A surface that mixes small nonpolar side chains with long, charged ones poses a double problem for a binder: it must find enough hydrocarbon to bury, and it must compensate the polar groups that it strips of water. The site studied here was of this kind, with prolines and leucines scattered among arginines, acids and exposed loop backbone. It belonged to an Actinomycetota protein classed under "sortase and related acyltransferases", and the binder was a helical miniprotein of 76 residues.

Target sequence, possibly a single domain: MRIRPATPADAQAIADIYNHAVLNTTATFDTEPVDAKSRRTWLSKRGPEHPVVVAEEGGSVVGWAALSPWSDRCAYRSSVELSVYVAPDHLRRGIGRALAEHLLTLAPSLGVHAVLARICTENATSIALVERLGFELCGVQREVGRKFDRWLDVAVYEMIVS

Starting binder: SKSKKEETREFLKKLAEASPEEQEQIEKQMLEELKQRLNLSEKQAKAFEEYMKYYFEWYRHYFHDDDHHHHHHHHH

The two are predicted to dock like this:
């Protein structure tokens, strides 16, 4: 397995992995799938301080992760949100951890001070992962999302990396 | 702020337009300065070096003509 920055050529794989989460899980609160064109645009708009990386096995992208702005307000410019997605047939192989560790290792050099994660409280695996990585719980936002005809809670986790 | 974001963009654009030899020298100096200033581990410094090399290749290939009205298909 190799972790590398995403290129526009990865847009279809990124979309496919993301869309599985959109349609079948609560790992994202997006409810409408995206296409490769939107992912190419999304990649093109990002500066170097907001990387997207992919995990590659045998020439296939099997996961991706990103650091995205926490907020557009200038005082938050050193705060980012971590997102991690793994192809459903490659779960539980340490791919999500490897992607997160790669971005956490990179983050201080990009001027990042705080890394946050928003995790649906149902997602025990992701919660265990971020706690193992050294994230601490800030709090739980009750019933802030609705998906699959259910109200959903979001745990907010944070790690200071610099 | 907006001026810091613009300065960063201008720096990265100039770095991406540098010759390969100039780029290597700038990256090496920047890495050493960051290691000292941010107390980066060897692993963190290596990750940054690899990421910045990829970012400049990506910028040259896909985004180097940001200032134009249409995409330029100059290949190199």
């Amino acid at each position: 397995m190799r972790i590398r920055p995403a290129t526009p050529a990865d847009a279809q794989a990124i979309a496919d992995i993301y869309n599985h989460a959109v349609l079948n899980t609560t790992a994202t609160f997006d409810t409408e799938p995206v296409d490769a064109k939107s992912r190419r645009t999304w990649l093109s708009k990002r500066g170097p301080e907001h990387p997207v990386v992919v995990a590659e096995e045998g020439g296939s992208v099997v996961g991706w992760a990103a650091l995205s702005p926490w907020s557009d307000r200038c005082a938050y410019r050193s705060s980012v949100e971590l997102s991690v997605y793994v192809a459903p047939d490659h779960l539980r192989r340490g791919i999500g951890r490897a992607l997160a560790e790669h971005l956490l290792t990179l983050a201080p050099s990009l001027g990042v001070h705080a890394v946050l994660a928003r995790i649906c409280t149902e997602n025990a695996t992701s919660i265990a992962l971020v706690e193992r990585l050294g994230f601490e719980l800030c709090g739980v936002q009750r019933e802030v999302g609705r998906k699959f005809d259910r109200w959903l809670d979001v745990a907010v986790y944070e790690m200071i990396v610099s | 702020s907006k001026s810091k974001k613009e300065e960063t963009r201008e720096f990265l654009k100039k770095l991406a337009e540098a010759s390969p030899e100039e780029q290597e020298q700038i990256e090496k100096q920047m890495l050493e300065e960051l290691k000292q200033r941010l107390n980066l581990s060897e692993k963190q410094a290596k990750a940054f070096e690899e990421y910045m090399k990829y970012y400049f290749e990506w910028y040259r290939h896909y985004f180097h003509d940001d200032d134009h009205h249409h995409h330029h298909h100059h290949h190199h």

All structures were predicted, and each outcome came from comparing computed interfaces, with nothing measured. Every step altered the baseline, meaning the best design up to that point.

## Step 1: Position 12

Binder Leu12, in the first helix, was changed to Ile. The starting design could not be placed reliably on the target, so the leucine had no assignable partners. The variant was a poorer predicted binder and was dropped. Its placement was also uncertain, leaving no contacts to explain the difference.

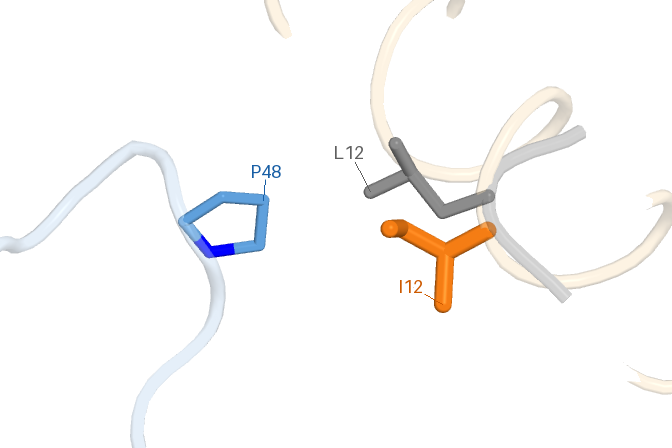
Leu12 to Ile near target Pro48, with the old side chain in gray, the new one in orange and the target in blue. These views use one predicted model apiece and draw its polar contacts as dashes; the text goes by what most predictions agree on, which may be fewer bonds.

## Step 2: Positions 38 and 63

Leu38 to His, in a binder loop, was paired with Phe63 to Ile in the third helix. Neither original residue had dependable contacts. The modelled interface was essentially unchanged, and the starting design remained the baseline. No definite binding mode emerged.

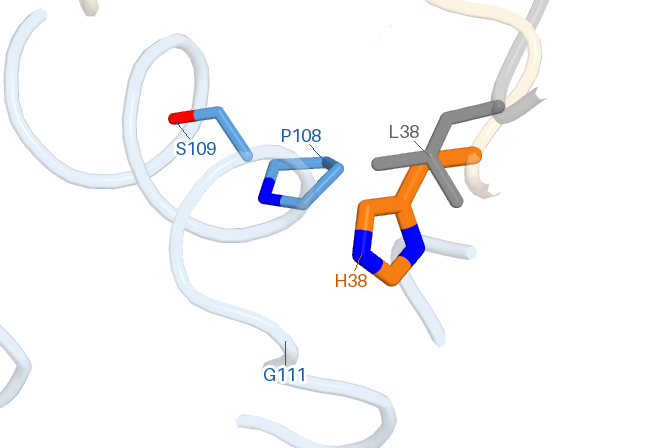
Leu38 to His, with target Pro108, Ser109 and Gly111.

## Step 3: Positions 34 and 68

Leu34 to Gln in the second helix accompanied His68 to Phe in the fourth, again at positions without defined partners. The result was a better predicted binder and became the baseline. It now adopted a credible pose, although Gln34 only grazed target Ser109, Leu110 and Gly111, and Phe68 found no consistent partner. Such sparse contacts did not explain the gain.

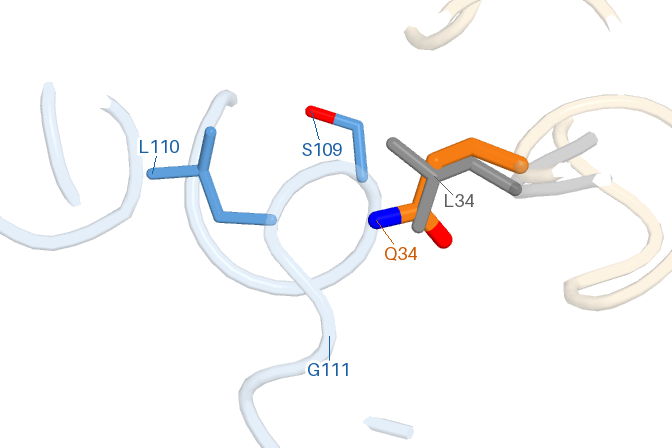
Leu34 to Gln beside target Ser109, Leu110 and Gly111, with the old binder superimposed on the new pose.

## Step 4: Positions 1 and 38

The substitutions were Ser1 to Tyr and Leu38 to Met. Ser1 had brushed target Cys74, while Leu38 rested against target Ser109. The modelled interface deteriorated, and both were discarded. The binder lost its defined placement, an effect that could not be assigned to either change alone.

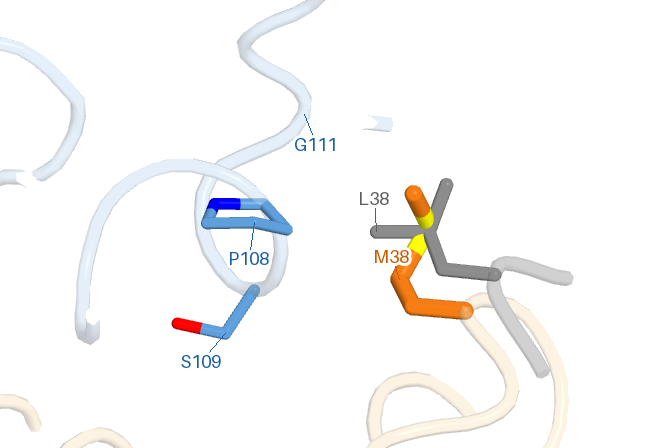
Leu38 to Met, with target Pro108, Ser109 and Gly111.

## Step 5: Positions 5 and 8

The first helix received Lys5 to His and Thr8 to Ser. The backbone of Lys5 had hydrogen-bonded to target Asp72, and Thr8 had lightly touched target Lys45, Arg46, Gly47 and Glu49. This pair was predicted to destabilize the complex and was not kept. The pose became uncertain. Histidine favors helices less than lysine does, which may have unsettled the segment facing Asp72.

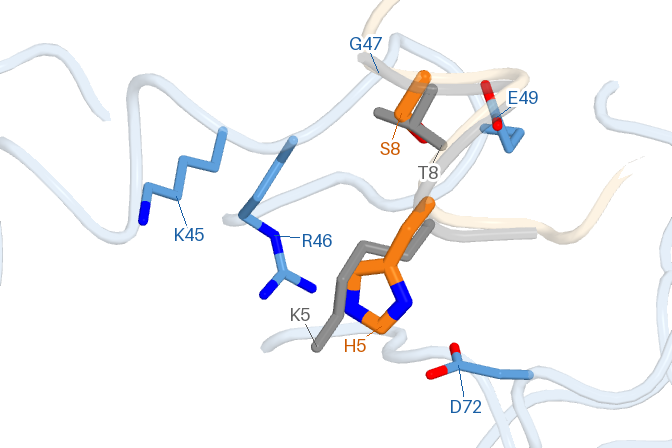
Thr8 to Ser and Lys5 to His, with target Lys45, Arg46, Gly47, Glu49 and Asp72.

## Step 6: Positions 40 and 54

Leu40 to Tyr was combined with Tyr54 to Glu. The loop leucine had lain against target Ser109, and the tyrosine, in the third helix, against target Pro5. The variant was a far poorer predicted binder, so the baseline stood. No reliable pose remained. Crowding by the new ring, loss of the old one, or both could have been responsible.

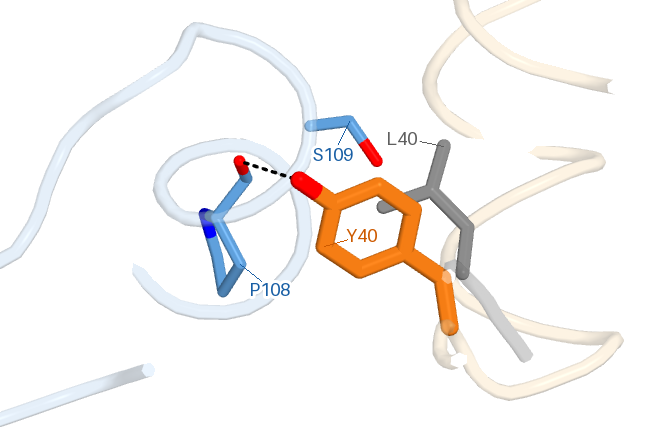
Leu40 to Tyr beside target Pro108 and Ser109.

## Step 7: Positions 38 and 48

Leu38 to Lys came with Phe48 to Leu in the third helix. Both original side chains had contacted target Ser109, and the phenylalanine also reached target Leu110. The modelled interface improved, and both substitutions were carried forward.

Leu48 stayed on Ser109, whereas Lys38 had no persistent target contact. Binder Arg37 now met target Gly111, and binder Gln44 hydrogen-bonded to the backbone of target Thr105. A water-seeking lysine may have let the loop settle differently, though this step alone could not separate the two changes.

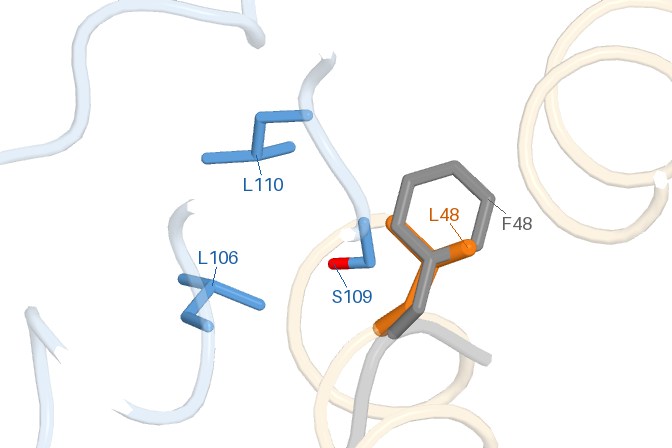
Phe48 to Leu, with target Leu106, Ser109 and Leu110.

## Step 8: Position 47

Ala47, a third-helix residue just within reach of target Leu106, was changed to Val. Predicted binding stayed about level, and alanine was retained. Binder Val47 and Leu48 both packed against Leu106, but the hydrogen bond from binder Gln44 disappeared. Additional nonpolar contact thus brought no net benefit.

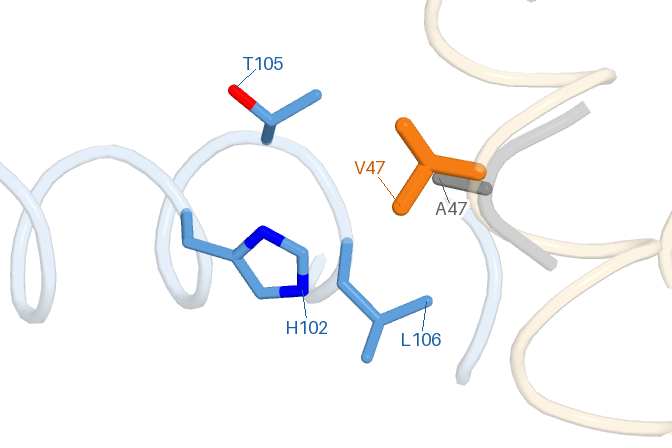
Ala47 to Val, with target His102, Thr105 and Leu106.

## Step 9: Positions 5 and 12

Lys5 to Arg and Leu12 to Phe were made together. Lys5 had skimmed target Asp72, and Leu12 had leaned on target Lys45. The pair was predicted to destabilize the complex severely and was rejected. The binder no longer docked in a definite way, perhaps because one or both larger side chains fitted poorly along the first helix.

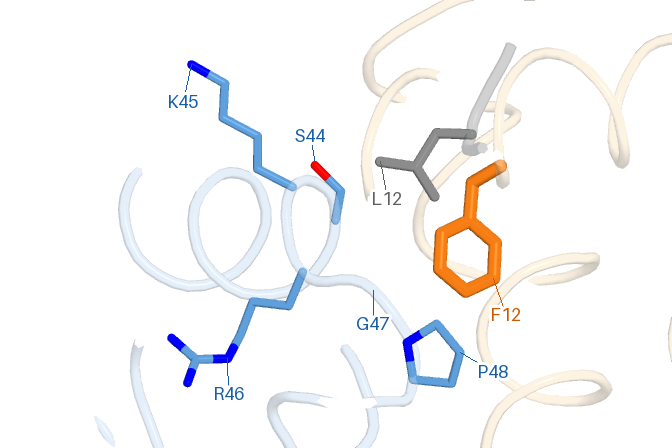
Leu12 to Phe, overlaid on the earlier pose, with target Ser44 through Pro48.

## Step 10: Positions 37 and 48

Arg37 to Ile was joined by Leu48 to Ala. The arginine had covered target Gly111, and the leucine target Ser109. The modelled interface deteriorated sharply, leaving the baseline in place. The variant had no trustworthy pose. Both substitutions shortened side chains around the end of one target helix, plausibly removing support there.

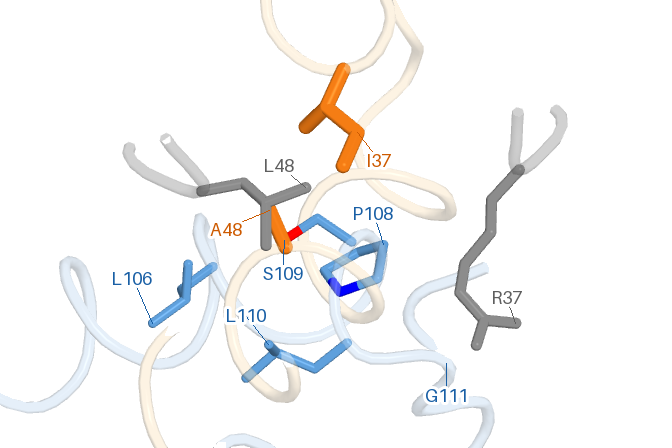
Leu48 to Ala and Arg37 to Ile, overlaid on the earlier pose, with target Leu106 and Pro108 through Gly111.

## Step 11: Position 48

Leu48, which sat against target Ser109, was returned to Phe. The variant was a comparable predicted binder, and leucine stayed. The ring regained target Leu110, while binder Gln44 lost its hydrogen bond. Since either residue served here, the gain in step 7 probably came from Leu38 to Lys.

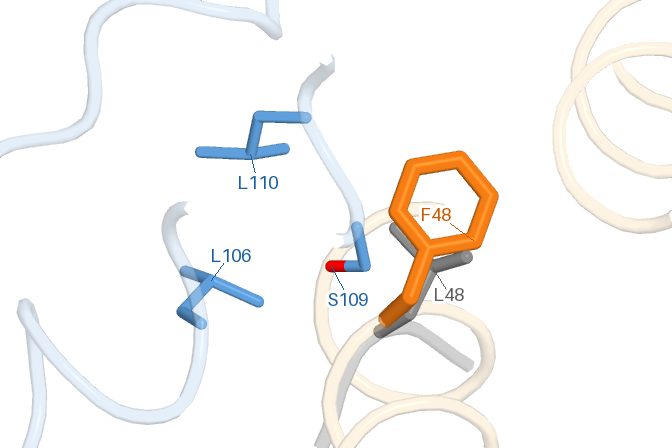
Leu48 to Phe, with target Leu106, Ser109 and Leu110.

## Step 12: Position 4

Lys4, at the start of the first helix, was changed to Val. It had contacted target Glu49, His50 and Asp72, forming a salt bridge with Glu49 and a backbone-to-backbone hydrogen bond with Asp72. The substitution was predicted to stabilize the complex and entered the baseline.

Val4 nestled against target Pro69, Asp72 and Arg77, and its backbone kept the earlier bond while adding another to Asp72. Binder Thr8 and Leu12 both reached target Arg46. An exposed salt bridge is often worth little in water, and compact packing beside backbone hydrogen bonds apparently outweighed it.

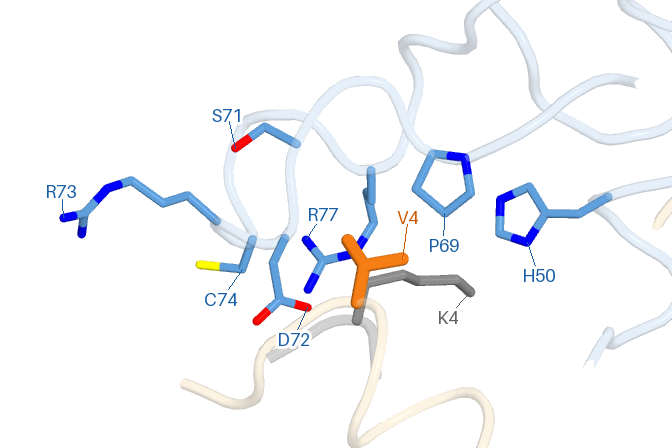
Lys4 to Val among target residues including His50, Pro69, Asp72 and Arg77.

## Step 13: Position 3

Ser3, just ahead of the first helix, was changed to Thr. The serine had touched and hydrogen-bonded to target Asp72. The modelled interface neither gained nor lost appreciably, so serine remained. Thr3 kept the contact without the bond, and binder Leu12 parted from target Arg46, suggesting that neither lost interaction was essential.

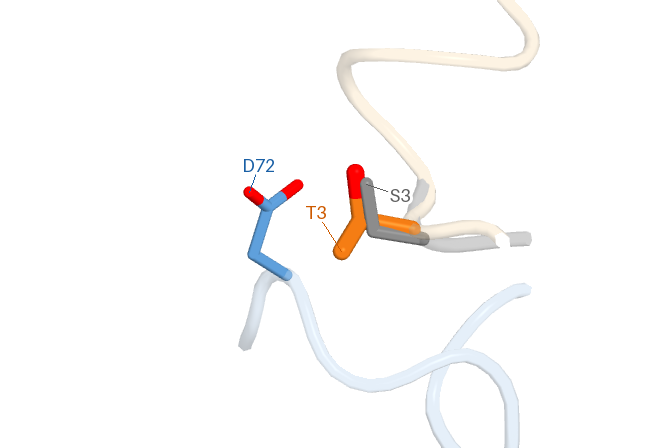
Ser3 to Thr beside target Asp72.

## Step 14: Positions 55 and 67

Tyr55 to Leu in the third helix accompanied Asp67 to Ser in the fourth. Tyr55 had lain over target Gly47 and Pro48 and hydrogen-bonded to the backbone of target Arg46, whereas Asp67 had no regular partner. A much poorer predicted binder resulted and was set aside. Its pose was unresolved. Loss of the tyrosine was the likelier cause, since leucine has neither ring nor hydroxyl, but it was not tested alone.

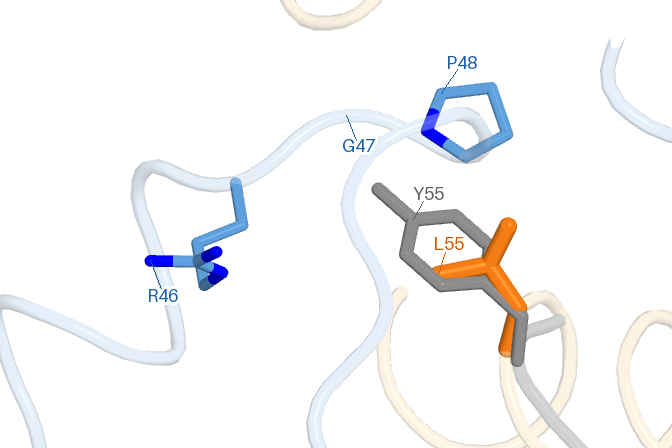
Tyr55 to Leu, with target Arg46, Gly47 and Pro48.

## Step 15: Position 7

Glu7, whose carboxylate bridged from the first helix to target Arg77, was changed to Ile. This was predicted to destabilize the complex greatly, and glutamate was kept. The variant could not be positioned with confidence. Unlike the salt bridge given up in step 12, this one appeared to help anchor the helix.

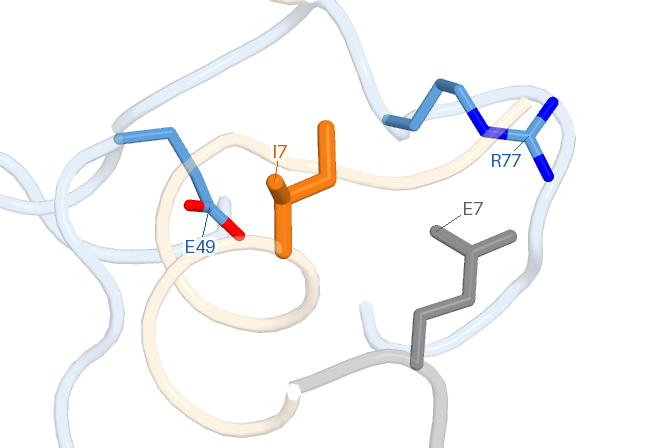
Glu7 to Ile, overlaid on the earlier pose, with target Glu49 and Arg77.

## Step 16: Positions 43 and 58

The third helix received Lys43 to Glu and Trp58 to Ile. Lys43 had made glancing contact with target Thr105, and Trp58 had spanned target Thr7 and Pro8. The modelled interface improved, giving a new baseline.

Glu43 packed against Thr105, and Ile58 retained Thr7. Elsewhere in the binder, Ser1 met target Cys74, Tyr54 hydrogen-bonded to target Arg2, and Leu12 left target Arg46. The helix may have seated better, but neither substitution could be credited separately.

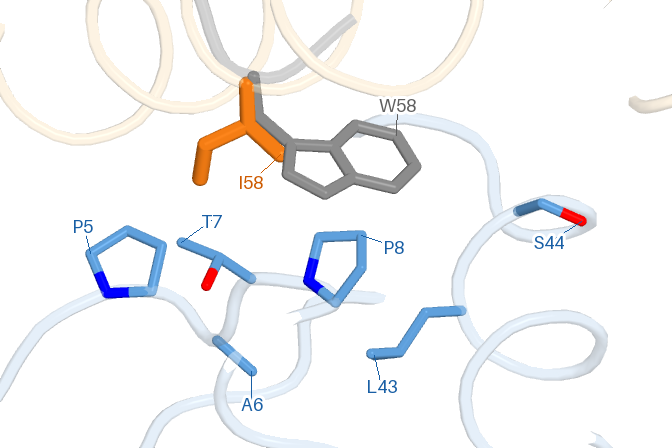
Trp58 to Ile, with target Pro5 through Pro8, Leu43 and Ser44.

## Step 17: Position 54

Tyr54, resting on target Pro5 and hydrogen-bonded to target Arg2, was changed to Glu. The variant was a better predicted binder and was adopted. Glu54 still contacted Pro5, but the hydrogen bond was gone, as was the contact between binder Ser1 and target Cys74. Longer-range attraction to Arg2 may have helped, although no salt bridge appeared. The result pointed to Leu40 to Tyr as the liability in step 6, with the caveat that the surrounding sequence had since changed.

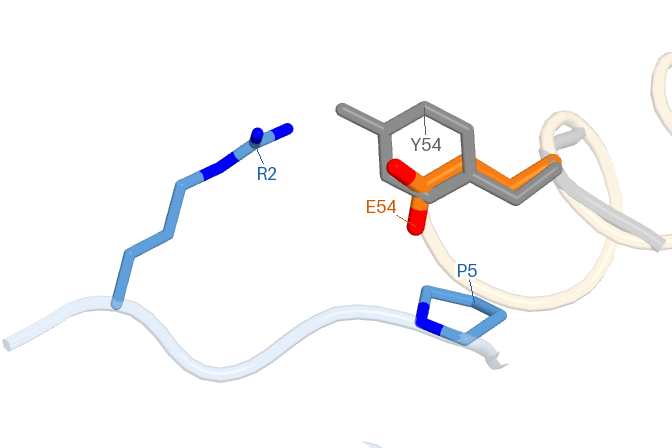
Tyr54 to Glu beside target Arg2 and Pro5.

## The resulting design

The best design was that of step 17, a far better predicted binder than the start, with a confidently modelled interface. It carried Lys4 to Val, Leu34 to Gln, Leu38 to Lys, Lys43 to Glu, Phe48 to Leu, Tyr54 to Glu, Trp58 to Ile and His68 to Phe.

Final sequence: SKSVKEETREFLKKLAEASPEEQEQIEKQMLEEQKQRKNLSEEQAKALEEYMKEYFEIYRHYFHDDDFHHHHHHHH

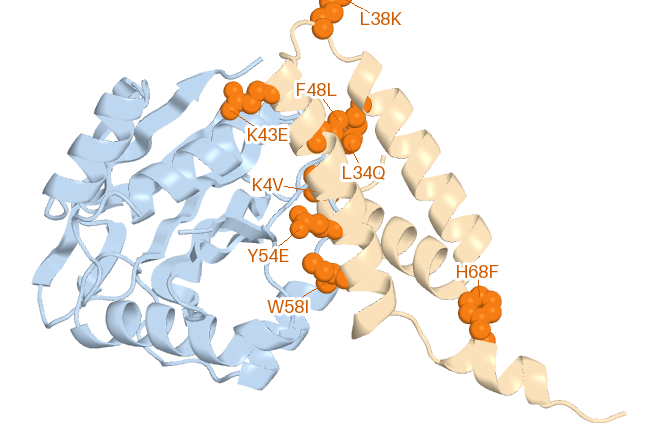
The whole final complex, with the target in pale blue, the binder in pale orange and side chains that differ from the start as orange spheres.

## What the predictions favored

At the binder's amino end, the predictions favored a compact valine at position 4, backbone groups at 4 and 5 free to bond with target Asp72, and glutamate at 7 opposite target Arg77.

In the center, binder Phe11, Met30, Tyr51, Met52 and Tyr55 gathered around target Pro48, with both tyrosines hydrogen-bonding to the backbone of that loop. Of these, only Tyr55 was varied, and never alone. Farther along the third helix, glutamate was preferred to tyrosine at 54, while Ile58, Tyr62 and Phe63 between them covered target Pro5, Thr7 and Pro8.

Around target Thr105 through Gly111, the favored binder offered Arg37, Leu40, Glu43, Gln44 and either leucine or phenylalanine at 48, with lysine at 38 free of the target.

The clearest thing to avoid was trading the acid at 7 for a nonpolar residue. Paired substitutions also cautioned against larger aromatics at 12 or 40, shorter side chains at 37 and 48 together, and removal of Tyr55. Extra bulk at 3 or 47 brought no predicted advantage.